A minibinder against a DUF1488 domain-containing protein

The starting design is a helical minibinder of 84 residues that lies across strands and neighbouring loops of its target, a DUF1488 domain-containing protein from Burkholderia.

Target sequence: MRDHSSRTMTDPTTCLTYPIVCDDLSLSFSAYGTGWGYVAIKLPADIIREKLGANMATREQMLAAFESNRDKITIAVHRHALPSDGRHIQLDKSDF

Starting design: SNIEEKVKRVIKEAAEHLREYFPDKRIVRKAVRILKAGIKKVLKGESLDDIAEDVLDAVEEAGIPEPDRLMIAHLITEYLAKLV

Here is the predicted structure of the unmutated complex.
Amino acid sequence: MRDHSSRTMTDPTTCLTYPIVCDDLSLSFSAYGTGWGYVAIKLPADIIREKLGANMATREQMLAAFESNRDKITIAVHRHALPSDGRHIQLDKSDF
Amino acid sequence: SNIEEKVKRVIKEAAEHLREYFPDKRIVRKAVRILKAGIKKVLKGESLDDIAEDVLDAVEEAGIPEPDRLMIAHLITEYLAKLV
């Protein structure tokens, strides 16, 4: 049995914050949920283009792809255990 | 005015959300101050991307440690986005 800080992220109430678009067009955001806490996420731009349907490497396309794919991104995040050191999760292609 | 009421609601909701995850009242107070500064920038028409960068800097300058720093910045930006 994991302690309180290692609760699973599979709760259907998991939410994603509005993403910050980084200089390299990656997206920075957090996943959070009642009862388990939160974790920071980095979603690289190449994944957004290759897996999430962003046709061009532009801010607008990255945000649109994020909004259209919130469910897929949530599933990808849930493939990870919460980092014990508090560092962010970097998503990769195998998560999709 | 309608914008004044929306701003009050955004601040109230953000503070409630921050208190859910951050029991240290000093951290919540700092985060609310940063949100209010960001709201002023939204109302002046500055871009959300520029404001989000300023929020990240402000959270760091306030001495908020990792990993709380990113979550606080992300929540603040979430609520700023509601005004855009």

Binder helix 4 runs through the middle of the interface, where its H74 hydrogen-bonds to target S28, F29 and S30, and its M71 rests against target Y32 and Y38. Helix 1 meets the same tyrosines, while helix 3 faces target Y18, I20 and R59. All structures and outcomes here are computed predictions, unverified by experiment. Mutations are always in the binder, and each design is compared with the baseline, the best design so far.

1. Y21W and M71F alter residues in helices 1 and 4 that both touch target Y32 and Y38, with Y21 also reaching target G37. Together they are predicted to strengthen binding, and this design becomes the baseline. W21 adds contact with target G33, and F71 with target S30. Broader aromatic faces probably cover this patch better, though neither mutation can be credited alone.

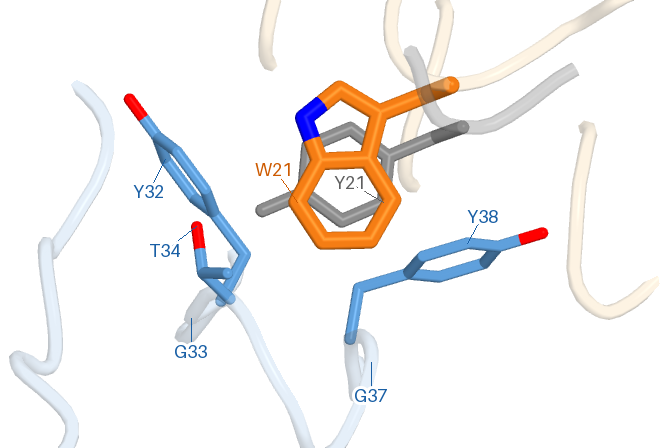
Y21W beside target Y32, G33, G37 and Y38, with the old side chain gray, the new one orange and target residues blue. Each close-up shows one of several predicted models, with close polar atoms joined by dashes; the description keeps to bonds found in a majority of the models.

2. K8E changes a helix 1 residue with no steady target contact, and F71P replaces the ring lying on target S30, Y32 and Y38. The modelled interaction loses strength against the baseline. P71 keeps only Y38, and binder F22, P67 and D68 also lose contacts. Proline may distort helix 4 as well as covering less surface.

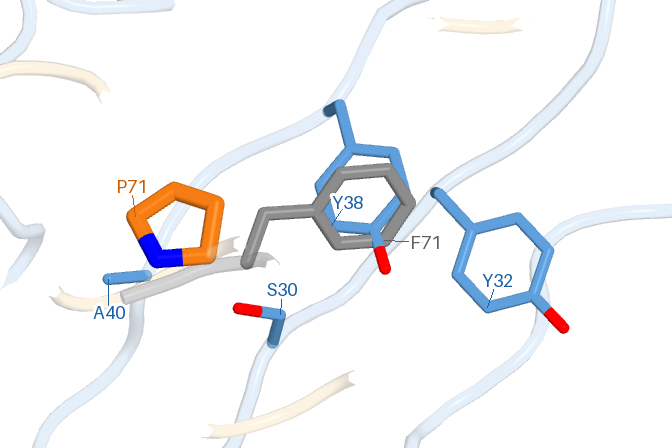
F71P beside target S30, Y32 and Y38.

3. L56F enlarges a helix 3 residue touching target I20, while F71M restores methionine at the tyrosine patch. The variant is predicted to bind far worse. F56 still meets I20, and M71 loses target S30. So small a change in contacts does not readily explain so large a drop.

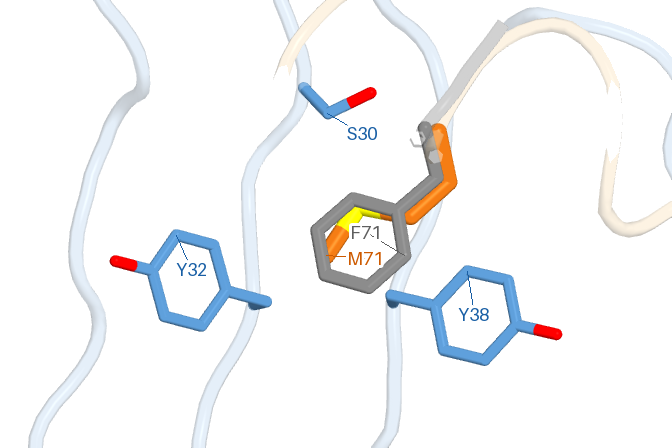
F71M beside target S30, Y32 and Y38.

4. W21H shrinks the ring spanning target Y32, G33, G37 and Y38, and A81M lengthens a helix 4 residue on target Y18. The variant shows reduced predicted binding. H21 reaches only Y38, suggesting that histidine is too small here. M81 keeps Y18, but binder T77 and E78 lose packing nearby.

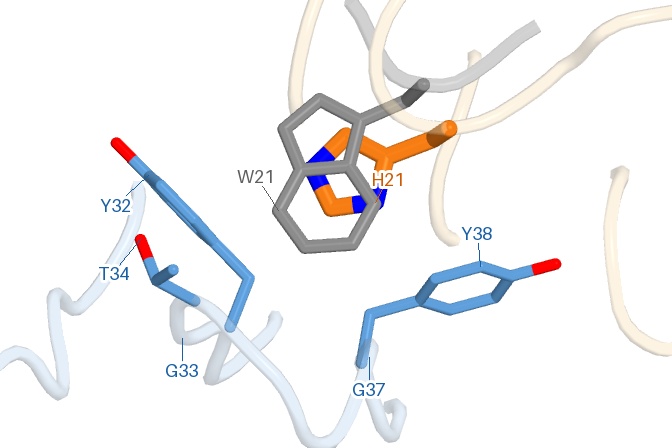
W21H beside target Y32, G33, G37 and Y38.

5. L70S and A81G trim helix 4 residues that touch target A40 and Y18, respectively. Computed affinity is about level, and the baseline stays. S70 only grazes target S30 and A40, and G81 has no steady contact, so neither original side chain appears essential.

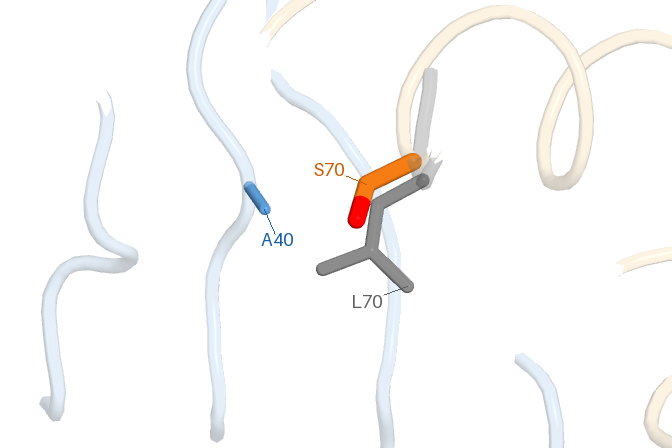
L70S beside target A40.

6. F71Q and A81D make polar the residues lying on the tyrosine patch and on target Y18. This sequence is expected to bind much more loosely. Q71 hydrogen-bonds to the backbone of target Y38 but leaves S30 and Y32, while D81 stays on Y18. Binder W21, F22 and D68 also lose tyrosine contacts, so the new bond seems a poor exchange for aromatic packing.

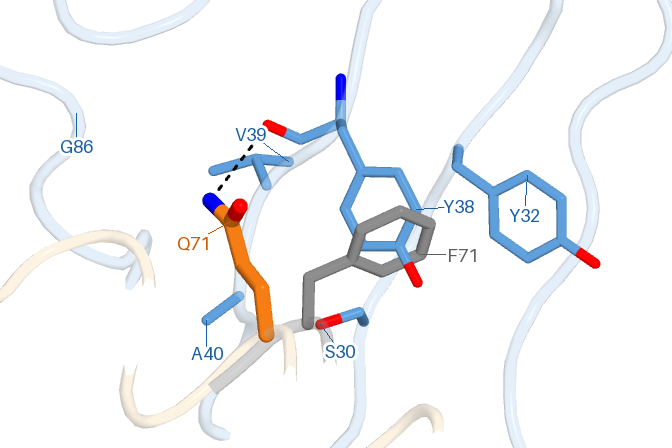
F71Q beside target S30, Y32 and Y38.

7. H74R replaces the histidine bonded to the target strand from S28 to S30, and E78L replaces a helix 4 glutamate bonded to the backbone of target Y18. The pair is predicted to weaken binding greatly. The binder cannot be placed reliably, so its new contacts are unknown. Leucine's side chain cannot hydrogen-bond, and arginine may be too long to stand in for histidine.

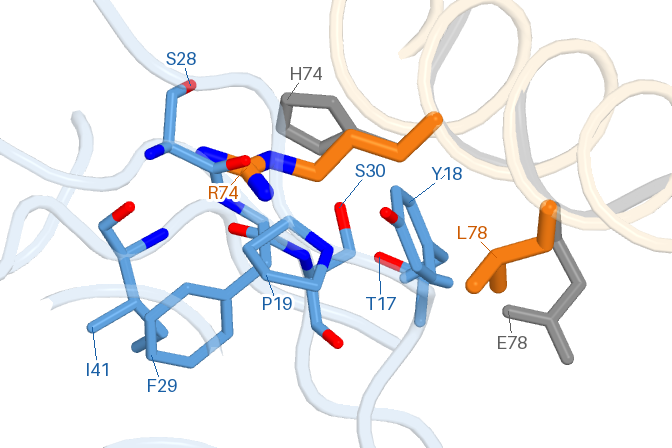
H74R and E78L, laid onto the earlier design's pose, beside target Y18, S28, F29 and S30.

8. H74F puts a nonpolar ring in place of that strand-binding histidine, and L75A shortens its neighbour on target Y32. The modelled interaction is much weaker than the baseline's. Again the binder's placement is uncertain. Both replacements of H74 fit a need for its compact polar ring, although neither is tested alone.

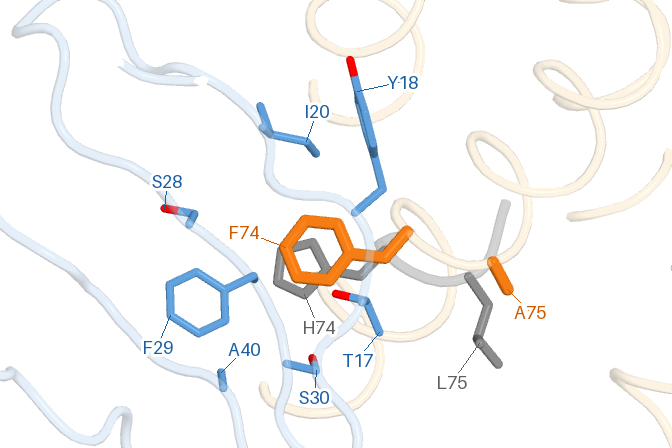
H74F and L75A with target T17, S28, F29 and S30.

9. L75D and E78Y change the leucine on target Y32 and the glutamate bonded to target Y18. The variant is predicted to bind far worse. The binder shifts, D75 and Y78 merely brush target T17 and Y18 respectively, and the backbone hydrogen bond disappears. Losing that bond and placing charge at a nonpolar contact may both contribute.

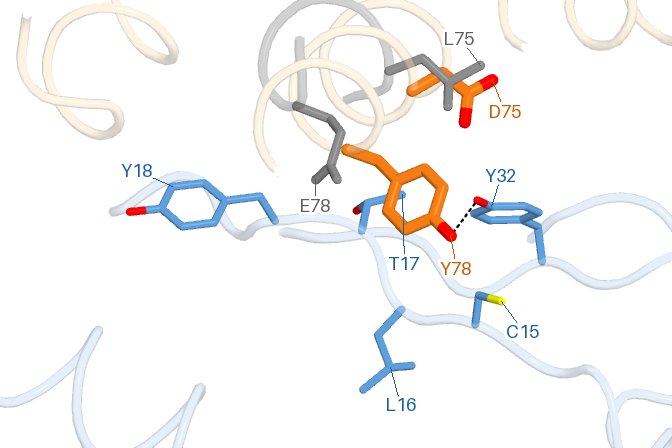
E78Y and L75D beside target T17, Y18 and Y32.

10. P67R replaces a helix 4 proline touching target Y38 and G86, and E78D shortens the acid bonded to target Y18. The variant shows improved predicted binding and becomes the baseline. D78 keeps the backbone bond and now lies against target T17, while R67 lightly touches target Y38 and the loop from S84 to G86. The shorter acid may hold its bond with less flexibility, and arginine may complement the charge of target D85.

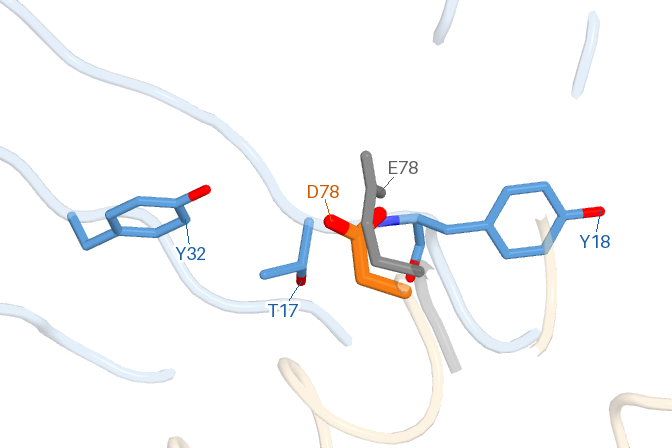
E78D beside target T17, Y18 and Y32.

11. L48H alters a helix 3 contact with target Y18, and D78E lengthens the acid resting on target T17. Computed affinity falls. H48 still touches Y18, and E78 keeps the backbone bond while its packing returns to Y18. This fits a preference for aspartate, but the more polar H48 could also be responsible.

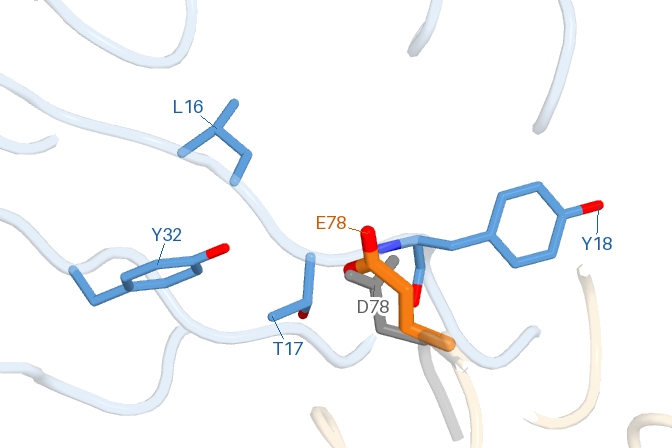
D78E beside target T17, Y18 and Y32.

12. H17V changes a helix 1 residue on target Y32, and D49E extends a helix 3 acid that bonds to the backbone of target V21 and pairs with target R59. This sequence is expected to bind about as tightly, and the baseline stays. V17 hardly reaches Y32, and E49 retains only the salt bridge, which may be the more useful interaction at that position.

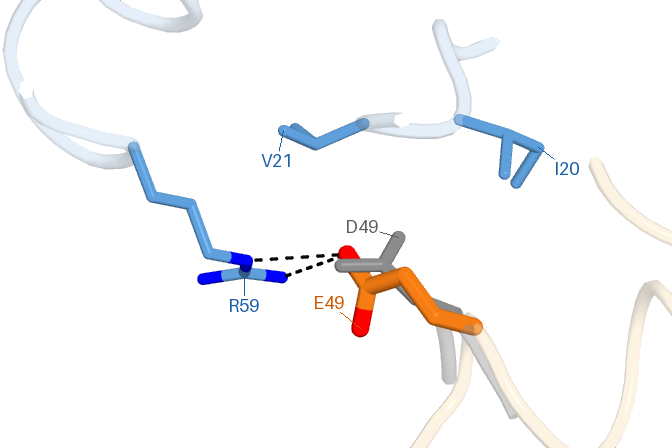
D49E beside target I20, V21 and R59.

13. L70D puts an acid where leucine meets target A40, and F71I replaces the ring on target S30, Y32 and Y38. The mutations are predicted to weaken binding. The binder shifts, with D70 scarcely touching A40 and I71 settling on Y38 and A40. A branched aliphatic side chain seems unable to span the tyrosines.

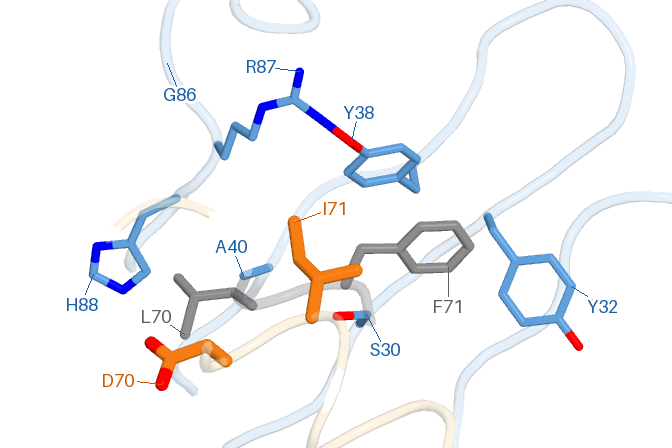
F71I and L70D beside target S30, Y32, Y38 and A40.

14. R67E reverses the charge near target D85, and A81R enlarges the alanine on target Y18. The modelled interaction loses strength against the baseline. E67 remains at the fringe and R81 still meets Y18, so contacts explain little. Repulsion between binder E67 and target D85 is one possibility.

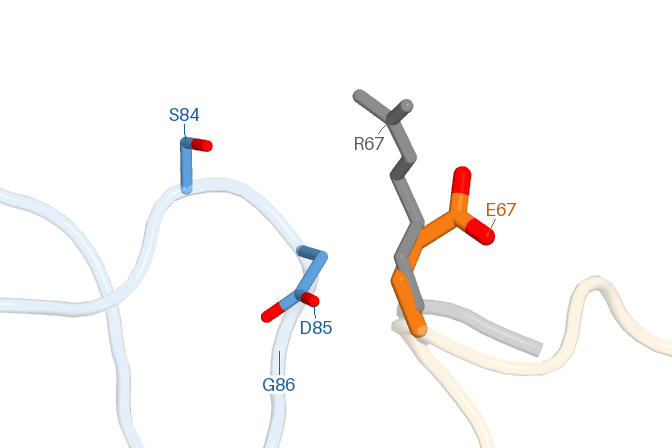
R67E beside target S84, D85 and G86.

15. R67Y replaces the arginine skirting the target's D85 loop, and F71V shrinks the ring at the tyrosine patch. The variant is predicted to bind far worse. Y67 only brushes the loop, while V71 contacts target Y38, V39 and A40. Both V71 and binder W21 miss target Y32, which probably contributes to the loss.

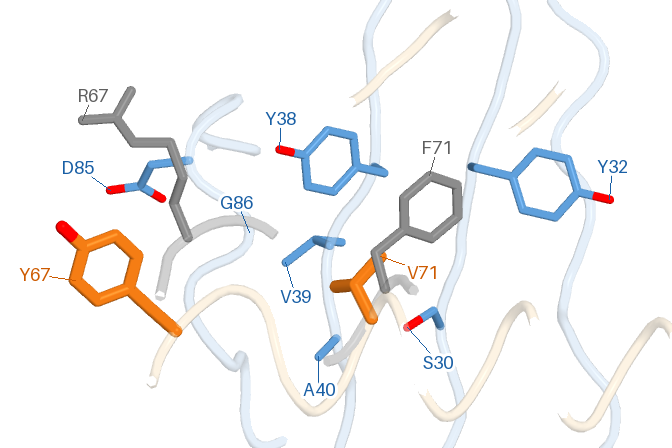
F71V and R67Y beside target Y32, Y38, A40 and D85.

16. H17Y enlarges the ring on target Y32, and D49N neutralizes the acid engaging target V21 and R59. The variant shows reduced predicted binding. Y17 keeps Y32, and N49 keeps the V21 bond without the salt bridge. This points to the charge, although binder T77 also loses target I20.

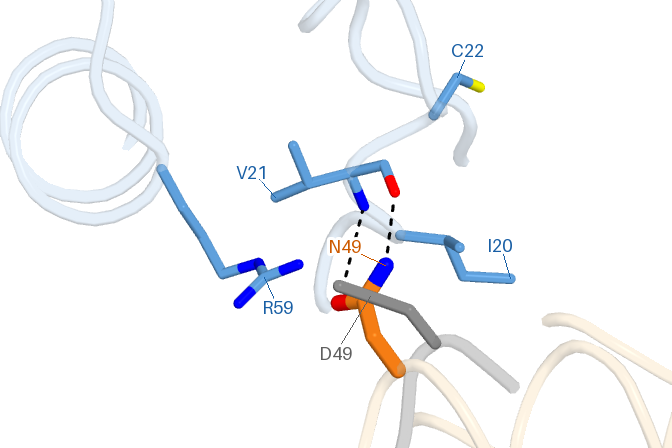
D49N beside target I20, V21 and R59.

17. A52L adds bulk where helix 3 meets target I20, and F71V removes the ring from target S30, Y32 and Y38. Computed affinity drops. The binder shifts, L52 makes only glancing contact with I20, and V71 sits on target Y38 and A40. Valine again seems too short to reach Y32, and leucine may fit its site poorly.

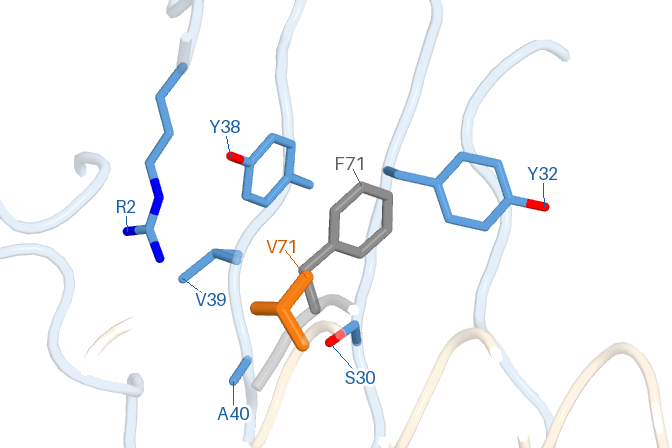
F71V beside target S30, Y32, Y38 and A40.

18. D49W replaces the acid at target V21 and R59, and T77R replaces a helix 4 threonine on target I20. This sequence is expected to bind much more loosely. W49 lies against target V21, R59 and L63, and R77 against target Y18 and I20. The added packing apparently cannot repay the lost salt bridge, the V21 hydrogen bond and the bond from binder H74 to the backbone of target F29.

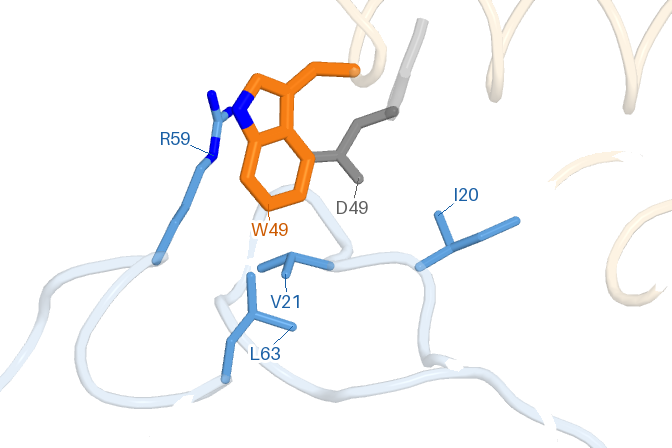
D49W beside target V21, R59 and L63.

The best design overall is design 10, which carries Y21W, M71F, P67R and E78D. It is predicted to bind far better than the start, and its interface is modelled with confidence.

Final design: SNIEEKVKRVIKEAAEHLREWFPDKRIVRKAVRILKAGIKKVLKGESLDDIAEDVLDAVEEAGIPERDRLFIAHLITDYLAKLV

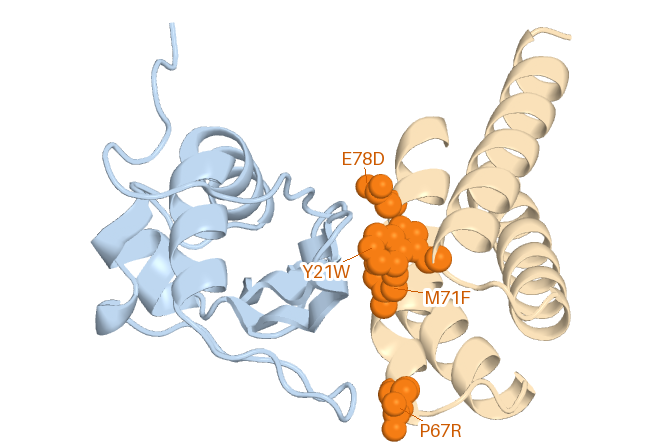
The final complex, with the target pale blue, the binder pale orange and side chains that differ from the start as orange spheres.

Because mutations come in pairs, the preferences of single positions are inferences. The predictions favor broad aromatic side chains over target Y32 and Y38, with tryptophan at binder position 21 and, most consistently, phenylalanine at 71. They favor histidine at 74 to hydrogen-bond with the target strand from S28 to S30, with leucine beside it at 75. Around this core they favor an acid at 78, preferably aspartate, for the backbone of target Y18, an acid at 49 for target R59 and, more tentatively, arginine at 67 near target D85.

Binder positions 17, 70 and 81 appear to tolerate some smaller side chains. The predictions disfavor proline, polar or aliphatic replacements at 71, any tested replacement of H74, loss of the acids at 49 and 78, and extra bulk at 52, 56, 77 or 81, where the binder approaches target Y18 and I20.